The target is acireductone dioxygenase from Nostoc sp.

Target sequence: MATLLLEDGTIESNLDEIVRELAPLGIYLKHYDPGTSILFPHLLTQDALTDKEKCHIVDLHNSVFEFIQQENGYLWCDLLNVHPGSPNLQTLIATYAQYHTHTAPEALYVLAGEMIFGFVKPDGSQVQLLVQSQDYLHIPSGVEHWCSLTASLNFKAVRYFTAADGWVPNYTGTRLNDSLNK

Starting binder sequence: RFDPEELPDLVAASLLRAIDFFIAIGSREDARAVIEALLEYAEREGDEENARRARELLEKYFS

In silico complex, binder last:
């Protein structure tokens, strides 16, 4: 289940309230159990996956892709698999840890692990969203965000794409707030 | 696109952000795990400032 932290320290874990808080940005979040977890639990605990294993996982989640494709015009998907042994892990962490936008929407369905996303609300306050297994997150084109891994350094998610070339981060220069003082 | 000398600082900043989050939501186990990951990373990279910061966080919240 997702968890939202507001700048004033308010914690929101109710999905409907999280969606309401993020709606002014056009961000939406769903929680969806496709009923497939029993079919491949060993694959979600593996760090490395073969191309065949990745395709299998994606195919099992076709119901998510079909729903999303109908509503949002997504053309294709892949499997993002981040783990402690990932090549270029430091570069990956650094690339997305500062506020940036994309020219296309960013959408993902979390299979395993977790990730923290930061956003700027219209009033200028900054919020943080933890997404976990079975959470679907959609970030519109042009919406500033950053993301960060946790101590597990594990994140497996199906990513959904509207175009071939919308993945380069455009850094905005917005400064992250220090919630721990500082 | 990143200067290689900047990568350790950016990684440390990312871990500090995760620490802040887990402290704020009261998830003590997750917070401790990220602080320990920062300490290990900072020691490996020779980052004395962030190693000290990580040790101070452990003392502040888990001593």
């Amino acid at each position: 289940m997702a968890t939202l932290l507001l700048e004033d320290g308010t914690i929101e874990s109710n999905l409907d309230e999280i969606v309401r808080e993020l709606a002014p940005l056009g961000i939406y979040l769903k929680h969806y159990d496709p009923g497939t977890s029993i079919l491949f639990p060993h694959l979600l605990t593996q760090d490395a996956l073969t191309d065949k294993e990745k395709c299998h996982i994606v195919d099992l989640h076709n119901s998510v892709f079909e729903f999303i494709q109908q509503e949002n015009g997504y053309l294709w998907c892949d499997l993002l698999n981040v783990h402690p042994g990932s090549p270029n892990l430091q570069t990956l962490i650094a690339t997305y840890a500062q506020y940036h936008t994309h020219t296309a929407p960013e959408a993902l369905y979390v299979l395993a692990g977790e990730m923290i996303f930061g956003f700027v609300k219209p009033d200028g306050s900054q919020v943080q969203l933890l997404v976990q297994s079975q959470d679907y997150l959609h970030i519109p084109s042009g919406v500033e965000h950053w993301c960060s891994l946790t101590a597990s350094l594990n994140f497996k998610a199906v990513r959904y794409f509207t175009a071939a070339d919308g993945w380069v981060p455009n850094y905005t220069g917005t400064r992250l707030n220090d919630s721990l003082n500082k | 696109r990143f200067d290689p000398e900047e990568l350790p600082d950016l990684v440390a900043a990312s871990l500090l952000r995760a620490i802040d989050f887990f402290i704020a939501i009261g998830s003590r186990e997750d917070a401790r795990a990220v602080i320990e990951a920062l300490l290990e990373y900072a020691e490996r990279e020779g980052d004395e400032e962030n190693a000290r910061r990580a040790r101070e966080l452990l003392e502040k919240y888990f001593s």

All structures and binding effects described here are computed estimates, which only experiments could confirm.

## Design 1: V34W

The starting binder serves as the first template, the best design so far, on which each change is made and against which it is judged. Its Val34, in helix 2, rests against target Ala151. For the V34W variant, binding probably deteriorates sharply. The binder no longer has a reliably predicted position on the target, so no new contacts can be assigned. The likely cause is that the bulky indole cannot fit where a small branched side chain meets the target loop.

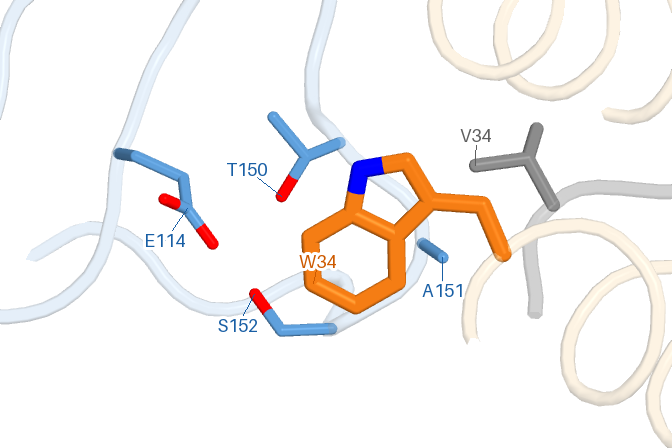
V34W is shown near target Thr150, Ala151 and Ser152, with the old side chain gray, the new one orange and target residues blue. The close-ups each come from a single predicted structure, whose polar contacts are dashed; a bond that most other predictions lack is treated as absent in the text.

## Design 2: S14H

Binder Ser14, in helix 1, hydrogen-bonds to target Ser148 through both its backbone and its side chain. Compared with the template, S14H is predicted to bind worse. The histidine still bonds to Ser148, adds a bond to the backbone of target Leu149, and lies against both residues and Ile93. However, the binder's backbone bond is lost, as is the packing of binder Tyr41 on target Gln90. The ring may hold the helix away from a strand that serine lets it approach closely.

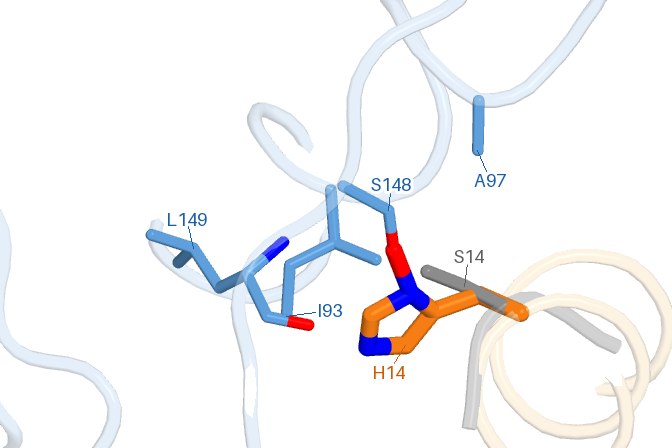
S14H is shown with target Ile93, Ala97, Ser148 and Leu149.

## Design 3: D20E

Binder Asp20, in helix 1, touches target Leu180 and sits near the like charge of target Asp178. With D20E, the binder is likely on par with the template. The longer glutamate hydrogen-bonds to the side chain and backbone of target Ser179 and contacts Asp178 and Leu180, while binder Phe21 picks up target Thr3. The negative charge remains beside Asp178, and that repulsion may offset the new bonds. The change is not kept.

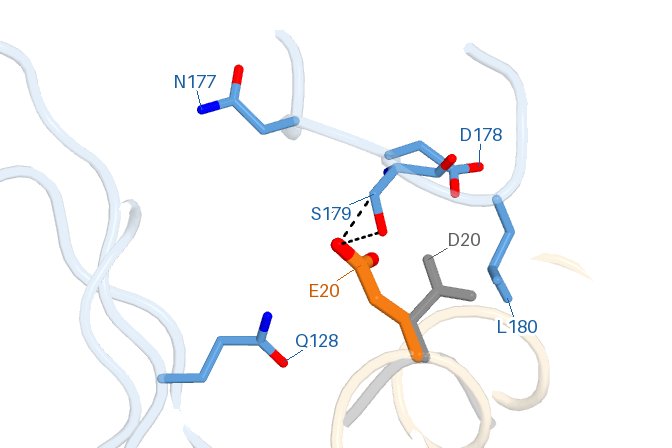
D20E is shown beside target Asp178, Ser179 and Leu180.

## Design 4: D20L, I23W, I25Y and Y41Q

In helix 1 of the template, Asp20 and Ile23 contact target Leu180, and Ile25 contacts target Leu5 and Ile11. In helix 2, Tyr41 packs against and hydrogen-bonds to target Gln90. Together, D20L, I23W, I25Y and Y41Q make for a far worse predicted binder. The modelled complex is too uncertain to read contacts from. The two new aromatic rings could crowd the interface, but this design cannot assign the loss to any one change.

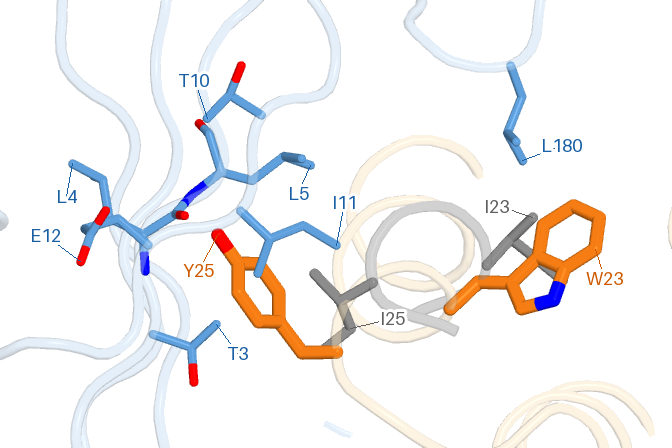
I25Y and I23W are laid onto the template's pose, with target Thr3, Leu5, Ile11 and Leu180.

## Design 5: Y61R

Binder Tyr61, near the end of helix 3, only grazes target Leu180. Adding Y61R should make little difference to predicted binding. The arginine forms no lasting contact with the target, which suggests that this position is too peripheral for a positive charge to find a partner. The template keeps its tyrosine.

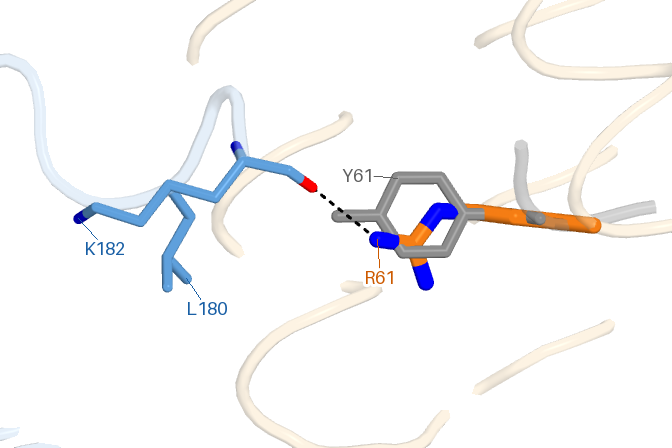
Y61R is shown near target Leu180 and Lys182.

## Design 6: Y61V

The same binder tyrosine, with its marginal contact to target Leu180, is replaced by a small nonpolar residue. For the Y61V variant, binding probably stays about the same. Valine also makes no persistent contact with the target. Since aromatic, charged and small side chains fare alike, position 61 appears to contribute little, and the template is retained.

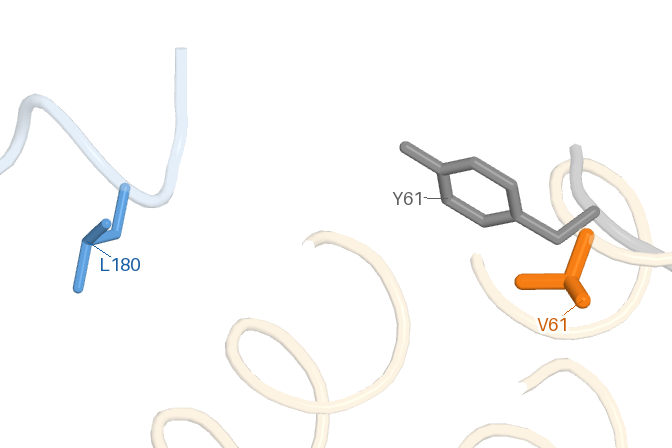
Y61V is shown with target Leu180.

## Design 7: A18M

Binder Ala18, in helix 1, lightly brushes target Ile116, Ser148 and Leu149. Relative to the template, A18M is computed to bind worse. Methionine packs against those residues and extends to target Thr150, so the added contact does not explain the result. One possibility is that the space suits a methyl group, and a long side chain fits only with strain.

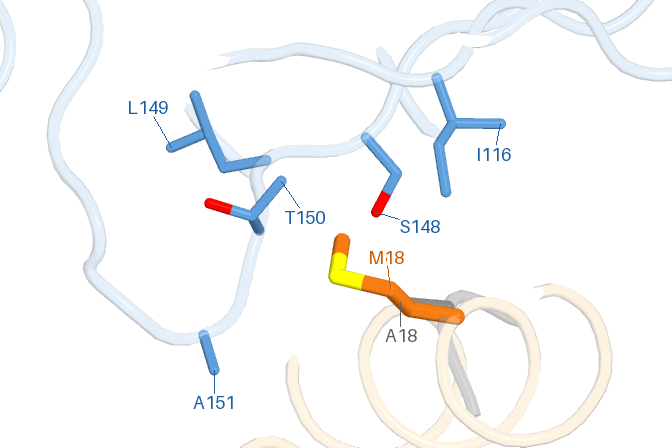
A18M is shown among target Ile116, Ser148, Leu149 and Thr150.

## Design 8: I25Y

Binder Ile25 lies on the nonpolar strand residues Leu5 and Ile11 of the target. With I25Y alone, the binder is likely far poorer than the template. Tyrosine keeps target Ile11 and reaches Thr3, as does binder Phe21, but it gives up Leu5. A long, flat ring with a polar tip seems to match this patch less well than a branched aliphatic group. This change could by itself account for the loss in design 4, though the other changes there may also contribute.

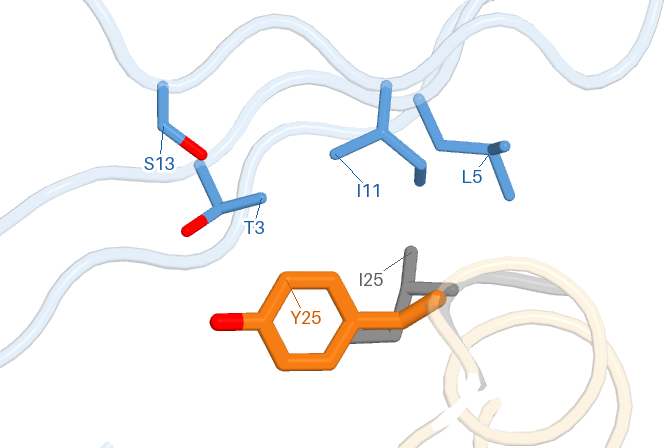
I25Y is shown with target Thr3, Leu5 and Ile11.

## Design 9: F22I

Binder Phe22, in helix 1, packs against target Thr150. Against the target, F22I makes for a much worse predicted binder, and no dependable binding pose emerges. Isoleucine is also hydrophobic, but it is shorter and branches close to the backbone. The ring's reach and shape probably matter, whether for covering the target loop or for supporting the binder's own fold.

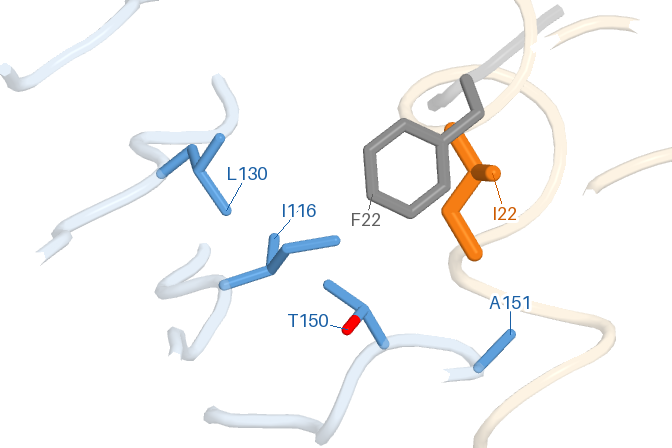
F22I is shown near target Ile116, Leu130, Thr150 and Ala151.

## Design 10: F2Y

Binder Phe2, in the N-terminal loop, contacts target Ala94, Thr95 and Tyr171. Introducing F2Y is expected to weaken binding. The tyrosine has no stable hold on the target, and binder Tyr41 loses its hydrogen bond to target Gln90. A hydroxyl is costly to bury without a bonding partner, which may be why the ring leaves the surface.

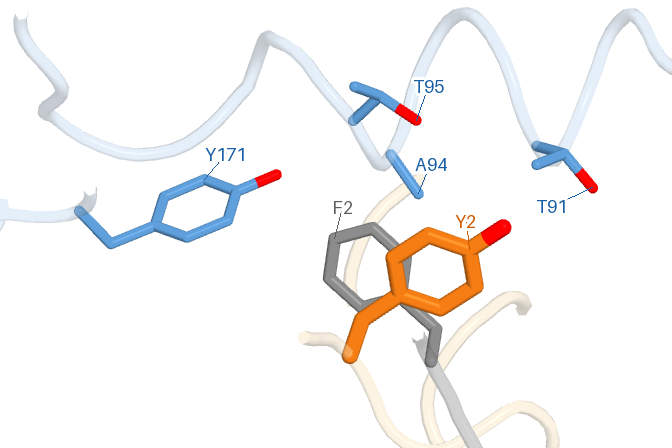
F2Y is shown with target Thr91, Ala94, Thr95 and Tyr171.

## Design 11: L10F

Binder Leu10, in helix 1, sits against Ala94 on a target helix. For the L10F variant, binding probably remains much as before. Phe10 covers target Ile93 and Ala94, its backbone hydrogen-bonds to target Gln90, and binder Arg17 gains target Ala97. In exchange, binder Phe2 loses target Ala94 and Thr95, and binder Tyr41 stops packing on Gln90. The gains and losses appear to cancel, perhaps because the two phenylalanines compete for one surface. Leucine stays in the template.

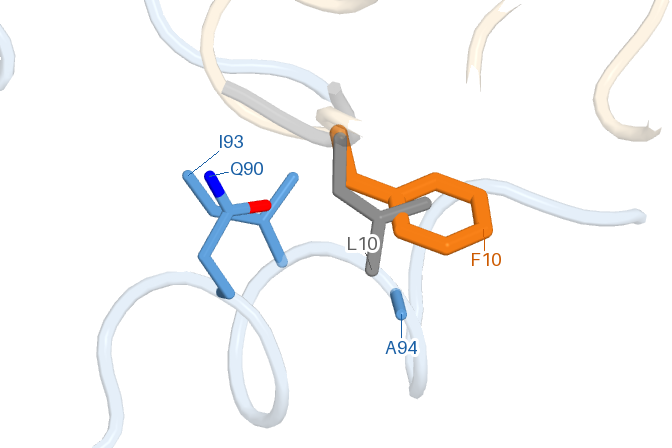
L10F is shown with target Gln90, Ile93 and Ala94, the old binder laid onto the new pose.

## Design 12: F21M

Binder Phe21, in helix 1, occupies a largely nonpolar patch formed by target Leu5, Ile116, Gln128 and Leu130. Set against the template, F21M is predicted to bind worse. Methionine retains these partners and adds target Leu129. Elsewhere, binder Leu10 meets target Gln98, binder Asp20 hydrogen-bonds to target Gln128, and binder Arg53 forms a salt bridge with target Asp178, while binder Ile25 loses target Leu5. The gains apparently do not compensate for replacing a broad, rigid ring with a narrow, flexible chain.

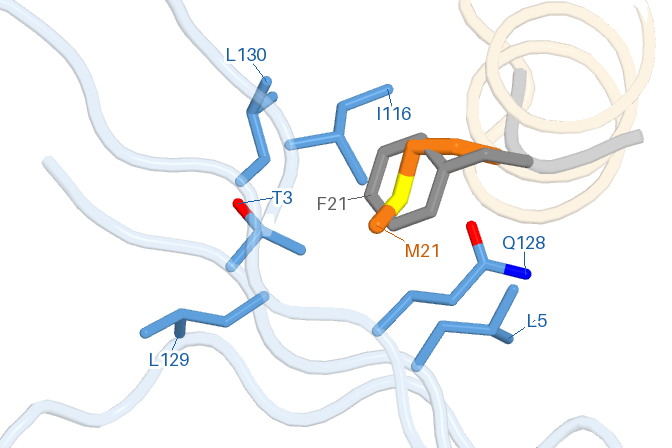
F21M is shown among target Leu5, Ile116, Gln128, Leu129 and Leu130.

## Design 13: R17Q

Binder Arg17, in helix 1, lies along target Trp146 and Leu176. With R17Q, the binder is likely better than the template. Glutamine preserves both contacts and adds a hydrogen bond to the backbone of target Asn177. A shorter, neutral amide probably suits this site because it offers a polar group without placing a charge against nonpolar residues. This design becomes the template.

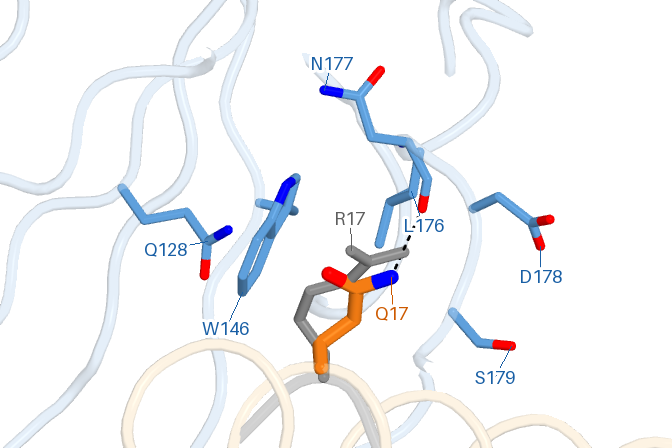
R17Q is shown with target Trp146, Leu176 and Asn177.

## Design 14: I25V

In the new template, binder Ile25 touches target Thr3, Leu5 and Ile11. The I25V change makes for an essentially unchanged binder in the predictions. Valine gives up Thr3 but holds Leu5 and Ile11, and binder Asp20 gains contact with target Ser179. Taken with the tyrosine variant, this suggests that the site needs a compact aliphatic group spanning Leu5 and Ile11, with some freedom in length. Isoleucine is retained.

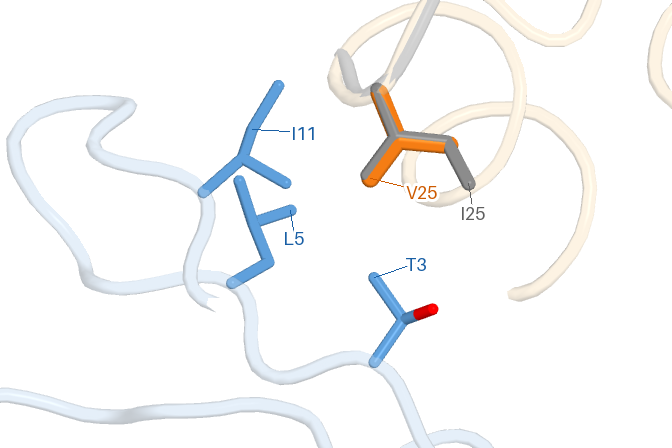
I25V is shown with target Thr3, Leu5 and Ile11.

## Design 15: A24R

Binder Ala24, toward the end of helix 1, contacts target Leu5. Adding A24R should make binding tighter, according to the prediction. Arginine still packs on Leu5 and also hydrogen-bonds to the backbone of target Leu6 and Glu7, while binder Phe2 regains target Tyr171. The aliphatic stem probably preserves the nonpolar contact as the guanidinium reaches backbone carbonyls beyond it. The nearby acidic loop may also favor a positive charge. The template now carries R17Q and A24R.

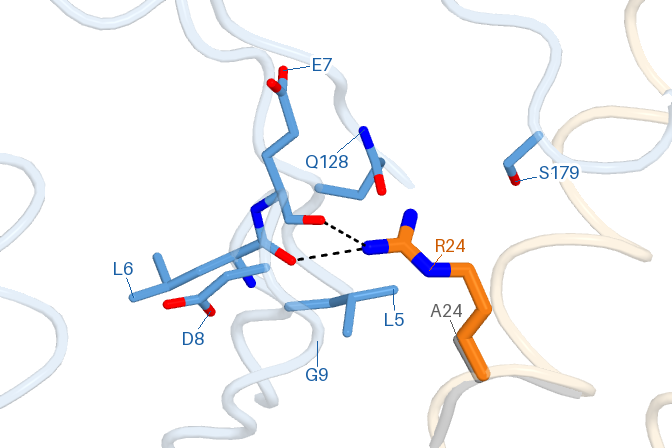
A24R is shown with target Leu5, Leu6, Glu7 and Asp8.

## Design 16: A13L, I23L, A37N and Y61H

In the template, Ala13 in helix 1, Ala37 in helix 2 and Tyr61 in helix 3 have no consistent target contact, and Ile23 only skims target Leu180. For the variant combining A13L, I23L, A37N and Y61H, binding probably improves. Binder Leu13 now packs on target Leu176, and binder Asn37 rests on target Ala151 and hydrogen-bonds to its backbone. Leu23 remains marginal and His61 stays clear of the target. Binder Phe2 loses target Tyr171, and binder Tyr41 loses its hydrogen bond to target Gln90. The contacts at positions 13 and 37 are plausible sources of the gain, but no design isolates either, and all four changes are kept.

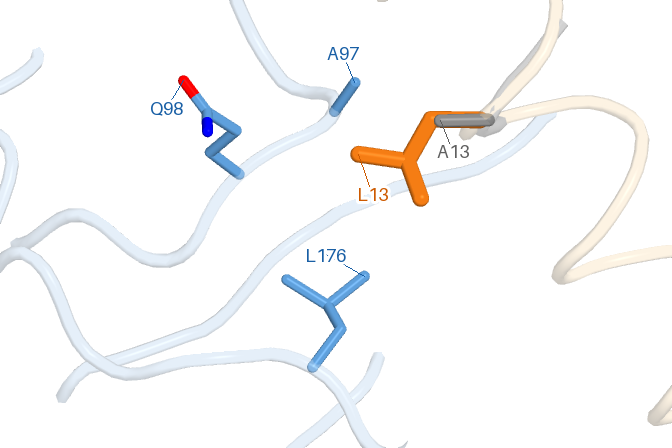
A13L is shown with target Ala97, Gln98 and Leu176.

## The resulting binder

The best design overall carries A13L, R17Q, I23L, A24R, A37N and Y61H. It is predicted to bind far better than the starting binder, with a confidently modelled interface.

Final binder sequence: RFDPEELPDLVALSLLQAIDFFLRIGSREDARAVIENLLEYAEREGDEENARRARELLEKHFS

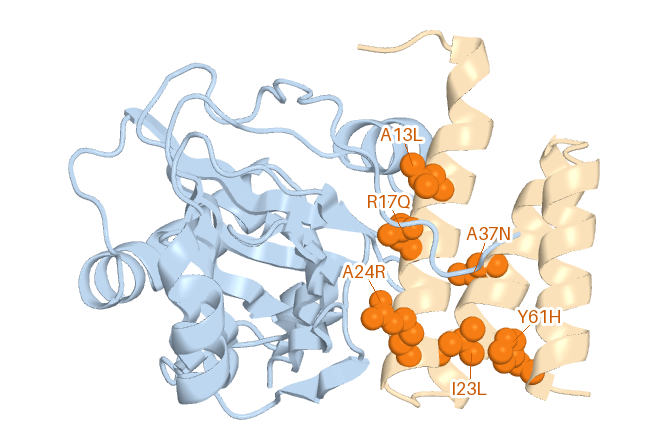
The whole final complex is shown with the target pale blue, the binder pale orange and the side chains that differ from the start as orange spheres.

## What the target favors

The predictions favor an interface carried mainly by binder helix 1. At its core are phenylalanines at position 21, over target Leu5, Ile116, Gln128 and Leu130, and at position 22, against target Ile116 and Thr150. Beside them, position 25 suits isoleucine or valine on target Leu5 and Ile11. Near the binder's N-terminus, Phe2, Leu10 and Val11 cover the target helix from Gln90 to Thr95.

Small residues are favored where the proteins approach closely: binder Ser14 at target Ser148, Ala18 beside it, and Val34 at target Ala151. Around the core, the predictions reward side chains that keep their packing while reaching the target's backbone, namely glutamine at 17 and arginine at 24. Leucine at 13 and asparagine at 37 are supported only as part of a group. Position 61 is tolerant, position 20 accepts either acidic residue, and position 10 accepts phenylalanine.

The changes to avoid, on these predictions, are added bulk at 14, 18, 25 or 34, loss of the aromatic ring at 21 or 22, and a hydroxyl on the ring at 2. Extra contacts alone do not ensure better predicted binding, particularly when they displace existing ones.